# Nanobody design against an SMP domain-containing protein

The target is an SMP domain-containing protein from Sordariomycetidae.

Target sequence, possibly a single domain: MSTTEQQQLPSREELQQRAVEGHPITTDEVSKIAKTEAELTDGRGPIAGGVAATAQSLKAKQEHFIEVASEVSHKPVNEVTREDAAAVESAEARLLGHRPPKGSTAATIQSIADKNERLMSETKEES

Starting nanobody, numbered sequentially along the chain: QVQLQQSGGGLVQAGGSLRLSCAASGRTFSLYDMGWFRQAPGKEREFVGGIKGIFNSPTYADSVRGRFTISRDDAKATVYLQMNSLKPEDTAVYYCATGRNTRDLEKESKYDIWGQGTQVTVSS

Predicted complex (target, then binder):
Amino acid sequence: MSTTEQQQLPSREELQQRAVEGHPITTDEVSKIAKTEAELTDGRGPIAGGVAATAQSLKAKQEHFIEVASEVSHKPVNEVTREDAAAVESAEARLLGHRPPKGSTAATIQSIADKNERLMSETKEES
Amino acid sequence: QVQLQQSGGGLVQAGGSLRLSCAASGRTFSLYDMGWFRQAPGKEREFVGGIKGIFNSPTYADSVRGRFTISRDDAKATVYLQMNSLKPEDTAVYYCATGRNTRDLEKESKYDIWGQGTQVTVSS
């Protein structure tokens, strides 16, 4: 365990927290992490389970979550479906590393979708 | 697209509390980033706090951290600014603003749509 070299790389926990709070992990940052990690491992480059691999994975998960949630956000609220909610839940869960909690984006979209489904069922009964 | 309707505000004694409201249009409100800004007479508009919509993640300026809280009510499509322990220097016109996927909640230029503002006056 090296006490001096730990200050040159962000921790995996730090990267995770940044990602779930919506702070971008950029391509430039991943490259800088990979270079620093390679220097610490005698030029072997990114390794499985390393900090650079973690940063790249979180970047991809964050980008995917943003893409999926943004597509839903462009819909009229009455057109949000349970399929939309399931897609957002899957993307957010992958980013978080666990099921999205109450108050999450996934929970919000699920609530909207459930309301829409209930209203649609009520409309069919009246016709 | 999104429209903002502000409410709340008014006159309060120092140490008191107020809750400001910012109601977005009923479409997709919860996925938009929201910022709160304030402008005191003779000063530049400054960031107070904000929330990243798809991350539901609040951020606060240092001057209000611990005293102000941002929350949202999905059923009402409304974001709130709960202001506690108010001080005379909190006196200002408060604005809410929204934008899509802002990278930096503190930058005014990233916000497309602004509320009209609401006056908060804190007396000694």

All structures and outcomes here are computed predictions, and experiments might show something different.

## 1. Phe55 to Tyr

Mutating Phe55 to Tyr in the nanobody's CDR2 gives a large predicted loss. Phe55 lies against target Val20, Glu21, Gly22, Gln62, Phe65 and Ile66, whereas the tyrosine candidate cannot be placed reliably. The added hydroxyl may be costly to bury in this partly hydrophobic patch.

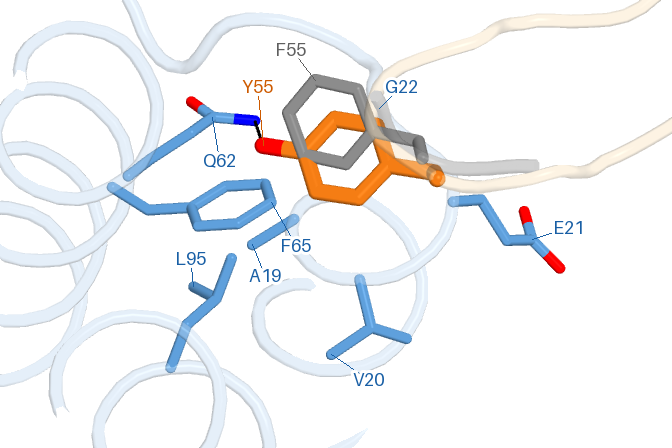
Phe55 to Tyr, with the old side chain gray, the new one orange, and target residues including Val20, Gln62 and Phe65 blue. The close-ups each come from a single predicted structure, whose polar contacts are dashed; only those that persist from model to model count as bonds in the text.

## 2. Leu31 to Gln

With Leu31 to Gln in CDR1, predicted binding is reduced. The leucine touches target Ser73 and Ile109, and with glutamine no dependable pose emerges. A polar amide is probably a poor substitute for that nonpolar contact, so Leu31 stays.

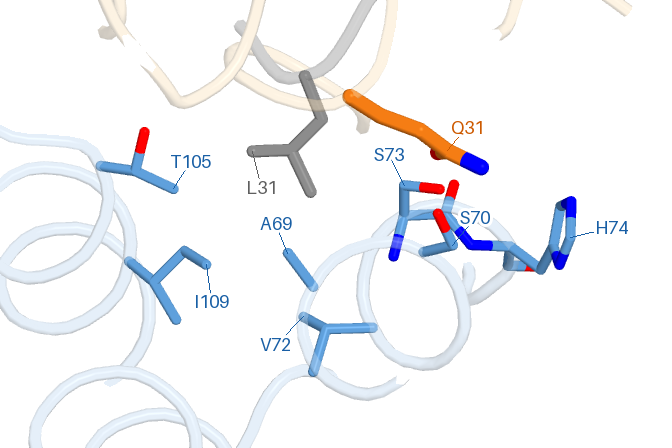
Leu31 to Gln, overlaid on the earlier pose, near target Ala69, Ser73 and Ile109.

## 3. Arg100 to Met

Arg100 to Met in CDR3 leaves predicted binding essentially unchanged. Arginine rests on target His74 and methionine on the adjacent Ser73, suggesting that a long side chain can serve here without a charge. The starting sequence remains the working design.

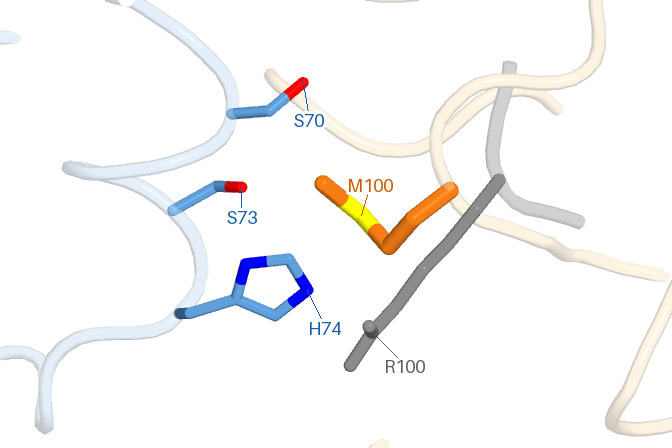
Arg100 to Met beside target Ser70, Ser73 and His74.

## 4. Phe29 to Ser and Ile54 to Leu

This candidate pairs Phe29 to Ser in CDR1 with Ile54 to Leu in CDR2, and it ranks better. Neither residue at 29 makes a lasting target contact. Leu54, like isoleucine, lies against target Phe65, Ile66 and Ala69 and makes a backbone hydrogen bond to Thr105. The contacts do not explain the gain, and neither mutation can be credited alone. Both enter the working design.

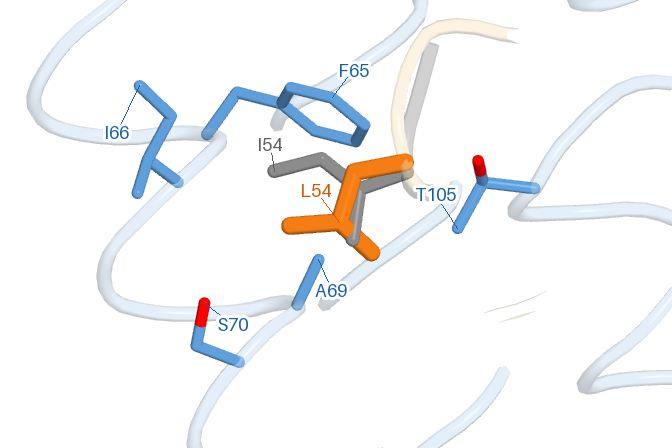
Ile54 to Leu among target Phe65, Ile66, Ala69 and Thr105.

## 5. Leu31 to Phe, Tyr32 to Leu and Leu54 to Phe

Combining Leu31 to Phe, Tyr32 to Leu and Leu54 to Phe sharply decreases predicted affinity. In the working design, Leu31 meets target Ser73 and Ile109, Tyr32 grazes Ser73 and His74, and Leu54 sits on the helix around Phe65. The candidate has no trustworthy pose. Two new rings may crowd the surface, though the three effects cannot be separated.

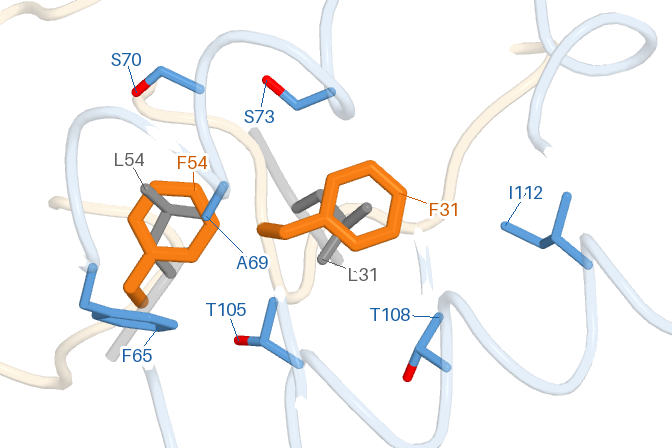
Leu54 to Phe and Leu31 to Phe, with target Phe65, Ala69, Ser73 and Thr105.

## 6. Tyr32 to Lys and Leu54 to Thr

Tyr32 to Lys together with Leu54 to Thr ranks far worse. The binding geometry becomes too uncertain to assign new contacts. Threonine offers less hydrophobic surface to target Phe65, Ile66 and Ala69, while lysine puts a charge where a ring brushed Ser73 and His74. Either could contribute.

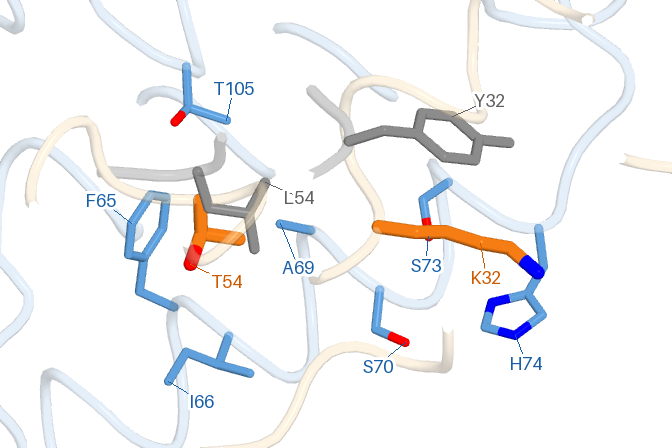
Leu54 to Thr and Tyr32 to Lys, with target Phe65, Ile66, Ser73 and His74.

## 7. Asn101 to Pro

Changing Asn101 to Pro in CDR3 improves predicted binding. Asparagine only skims target Ser70 and Ser73, whereas proline settles against Ala69 and Ser70, and the pose shifts. Binder Ser30 gains a backbone hydrogen bond to target Thr105 and a hydrogen bond to Thr108, while binder Leu31 trades target Ile109 for Ala69.

Proline restricts the backbone and offers a compact nonpolar ring, which plausibly seats CDR3 on the helix and brings CDR1 into a better position. Pro101 joins the working design.

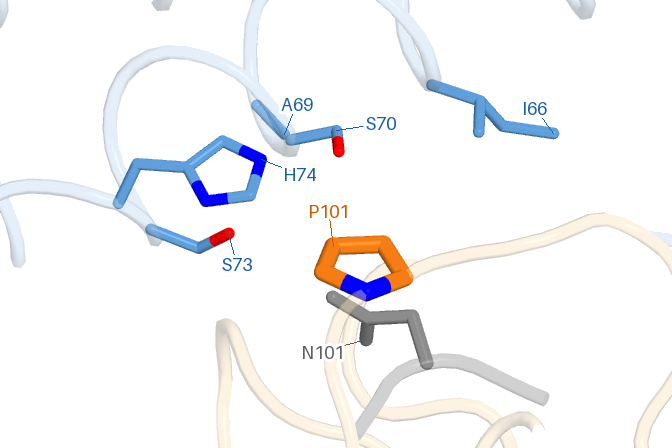
Asn101 to Pro next to target Ala69, Ser70 and Ser73.

## 8. Lys52 to Arg, Leu54 to Val and Leu105 to Ile

The nanobody mutations Lys52 to Arg, Leu54 to Val and Leu105 to Ile give a predicted loss. In CDR2, Lys52 hydrogen-bonds to the backbone of target Gly22, but arginine makes only glancing contacts. Val54 keeps target Phe65 and forms a backbone hydrogen bond to Thr105, yet gives up packing against Ile66, Ala69 and Thr105. Binder residue 105, in CDR3, has no steady contact either way. Binder Phe55 picks up target Leu95, apparently without making up the difference.

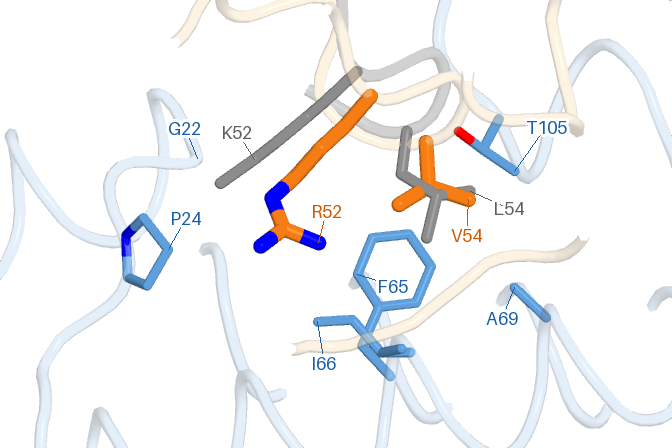
Leu54 to Val and Lys52 to Arg, with target Gly22, Pro24, Phe65 and Thr105.

## 9. Lys52 to Arg

On its own, Lys52 to Arg also ranks worse than the working design. The hydrogen bond to target Gly22 gives way to light contact with Gly22 and Pro24. Lysine's small amino group seems to fit this loop better than the broad guanidinium, despite their equal charge.

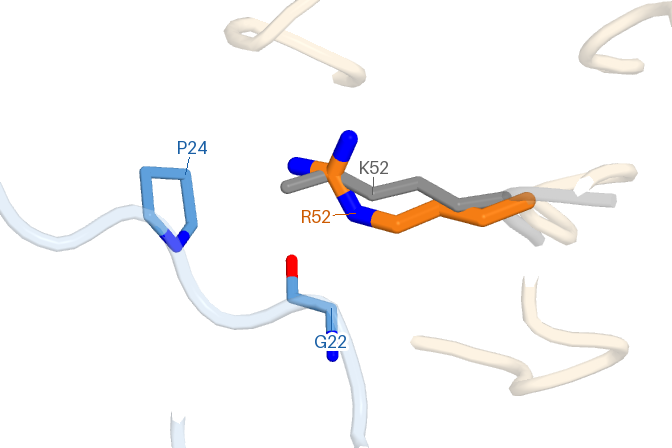
Lys52 to Arg beside target Gly22 and Pro24.

## 10. Tyr32 to Gln

Tyr32 to Gln in CDR1 greatly reduces predicted binding. In the shifted pose, Tyr32 leans on target Ser73 and hydrogen-bonds to its backbone, while glutamine hardly reaches it. Binder Ser30 also loses its bonds to target Thr105 and Thr108, and binder Leu31 slips from Ala69 back to Ile109. The tyrosine thus appears to help hold CDR1 in place.

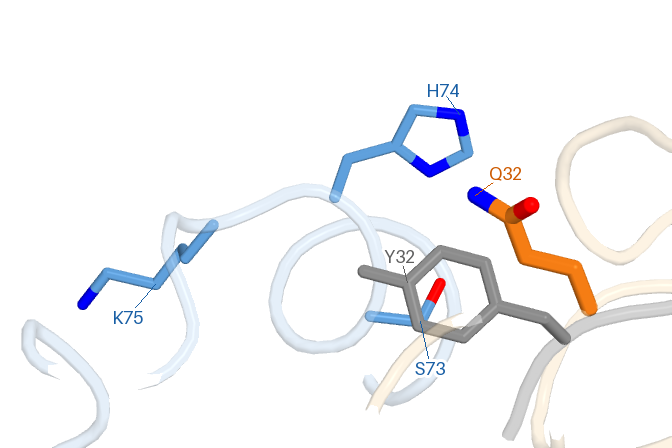
Tyr32 to Gln near target Ser73, His74 and Lys75.

## 11. Ser30 to Val and Lys52 to Arg

With Ser30 to Val and Lys52 to Arg, predicted affinity decreases. Valine lies against target Thr105, Thr108 and Ile109 but lacks serine's hydrogen bonds, and packing rearranges at binder positions 31, 54, 55 and 100. Arg52 keeps the bond to target Gly22 this time. Since arginine alone is already unfavorable, valine's share is uncertain.

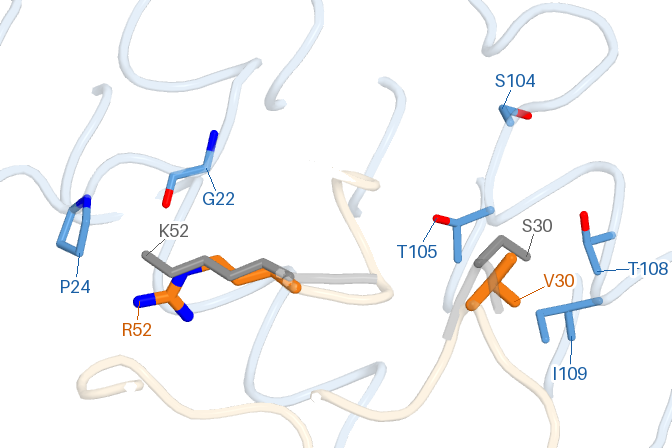
Ser30 to Val and Lys52 to Arg, with target Gly22, Thr105, Thr108 and Ile109.

## 12. Leu54 to Val

Leu54 to Val by itself produces a large predicted loss. The shorter side chain retains target Phe65, Ala69 and Thr105, with a backbone hydrogen bond to the last, but lets go of Ile66. Binder Ser30 loses its hydrogen bonds and binder Arg100 its packing on target Ser73. New hydrophobic contacts from binder Leu31 and Phe55 seem insufficient to offset this.

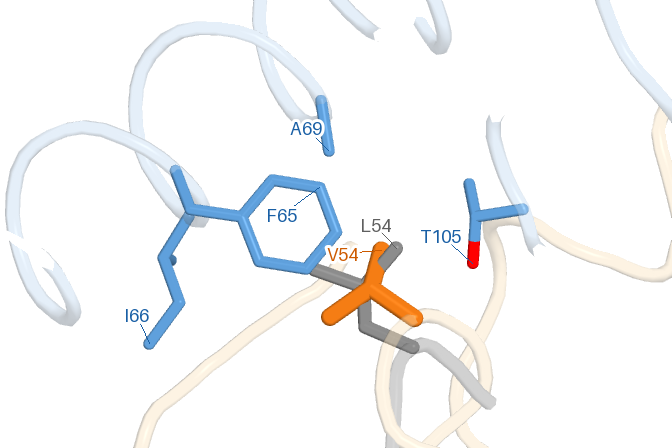
Leu54 to Val among target Phe65, Ile66, Ala69 and Thr105.

## 13. Leu31 to Phe, Leu54 to Ile and Arg103 to Asp

The candidate with Leu31 to Phe, Leu54 to Ile and Arg103 to Asp is far inferior by the score. It finds no reliable pose, whereas in the working design both leucines lie on the target helix, and Arg103 in CDR3 touches target Ile66 and forms a salt bridge with Glu63. Aspartate could repel that glutamate, and Phe31 may be too bulky, but neither is tested alone.

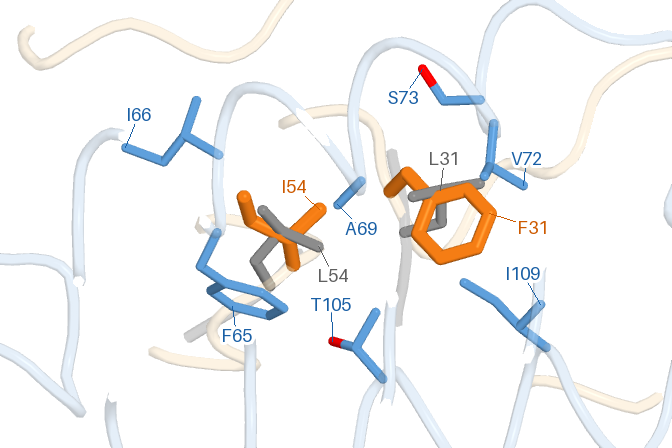
Leu54 to Ile and Leu31 to Phe, with target Phe65, Ile66, Ala69 and Ser73.

## 14. Leu54 to Val, Thr102 to Gly and Lys110 to Ser

When Leu54 to Val comes with Thr102 to Gly and Lys110 to Ser in CDR3, predicted affinity increases. Val54 keeps only target Phe65, residue 102 still just brushes target Ile66, and residue 110 has no steady contact before or after. Binder Arg103 even loses its salt bridge to target Glu63.

These contacts do not account for the gain. Because valine alone does badly, one or both CDR3 mutations presumably compensate, perhaps by changing the loop's preferred shape. All three are carried forward.

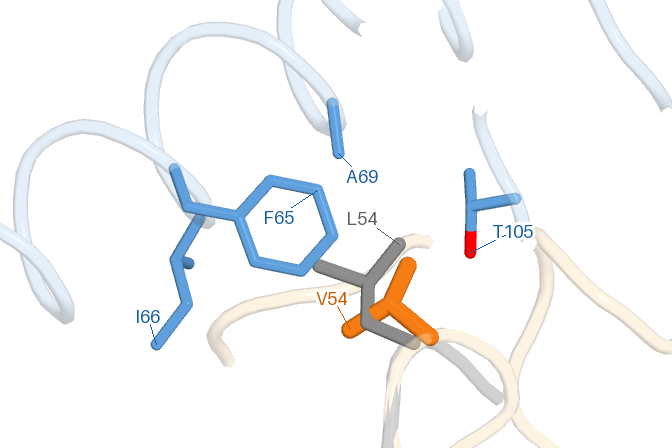
Leu54 to Val, shown with target Phe65, Ile66, Ala69 and Thr105.

## 15. Leu31 to Val, Tyr32 to Val and Arg103 to Thr

Leu31 to Val, Tyr32 to Val and Arg103 to Thr together rank far worse. Val31 exchanges target Ala69 for Ile109, Val32 loses tyrosine's hold on target Ser73, and Thr103 drops a faint contact with target His74. Binder Thr28 leaves target Thr108, and the backbone hydrogen bond to target Thr105 passes from Ser30 to Val54. A loosened CDR1 is a likely cause.

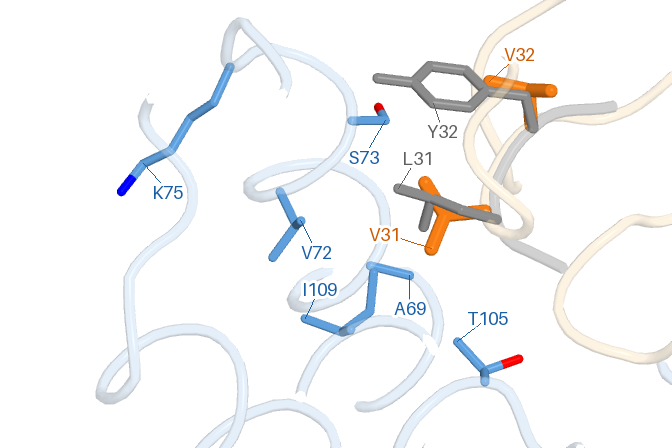
Leu31 to Val and Tyr32 to Val, with target Ala69, Ser73 and Ile109.

## 16. Arg100 to Gly

After Arg100 to Gly, predicted binding is much reduced. Arginine lies along target Ser73 and His74 and hydrogen-bonds to the Ser73 backbone, while glycine makes no lasting contact. Binder Thr28 loses its packing and Ser30 its hydrogen bonds, although CDR2 gains some contact. Given that methionine is tolerated in the starting design, side-chain length may matter more than charge.

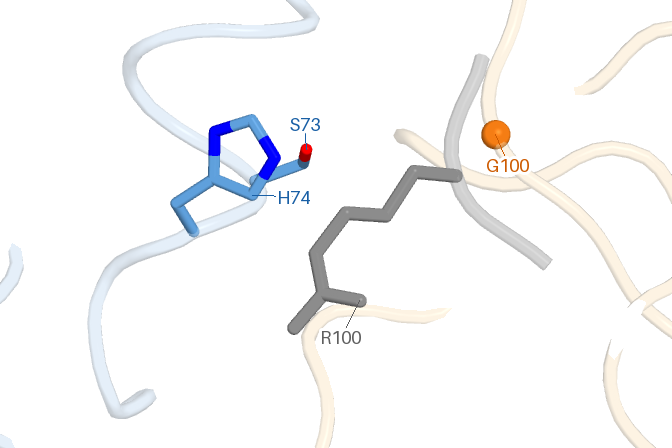
Arg100 to Gly beside target Ser73 and His74.

## What the target wants from a binder

Candidate 14 is the best overall and ranks far better than the start, with a confidently predicted interface. It carries Phe29 to Ser, Ile54 to Val, Asn101 to Pro, Thr102 to Gly and Lys110 to Ser.

Final sequence: QVQLQQSGGGLVQAGGSLRLSCAASGRTSSLYDMGWFRQAPGKEREFVGGIKGVFNSPTYADSVRGRFTISRDDAKATVYLQMNSLKPEDTAVYYCATGRPGRDLEKESSYDIWGQGTQVTVSS

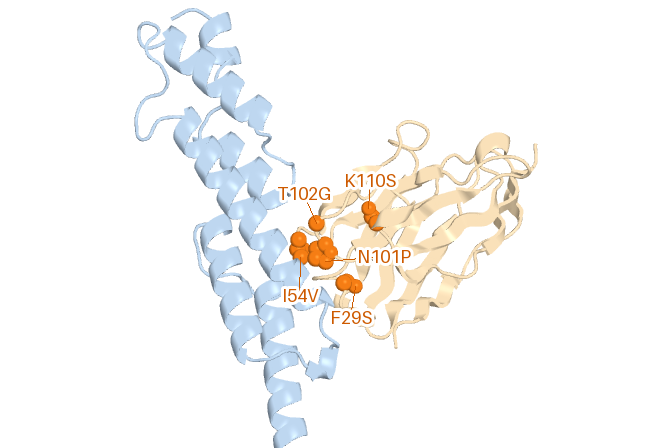
The final complex, with the target pale blue, the nanobody pale orange and the side chains that differ from the start as orange spheres.

The predictions favor close nonpolar packing along the target helix from Phe65 to Ser73, supplied by binder Phe55, Leu31, Pro101 and an aliphatic residue at 54. Leucine serves at 54, while valine is favored only in the candidate that also has Gly102 and Ser110.

Around this core, they favor hydrogen bonds, mostly to the target's backbone: binder Lys52 to Gly22, Ser57 to Glu21, and Tyr32 and the long Arg100 side chain to Ser73. The binder's small, polar Ser30 bonds to target Thr105 and Thr108, with binder Thr28 packed alongside.

The predictions argue against tyrosine at 55, glutamine at 31 or 32, arginine at 52 and glycine at 100. Aromatic rings at 31 and 54 also look unfavorable, though they are tested only in combinations. Several large predicted losses coincide with Ser30 losing hydrogen bonds after a mutation elsewhere, so each change is best judged across the whole interface.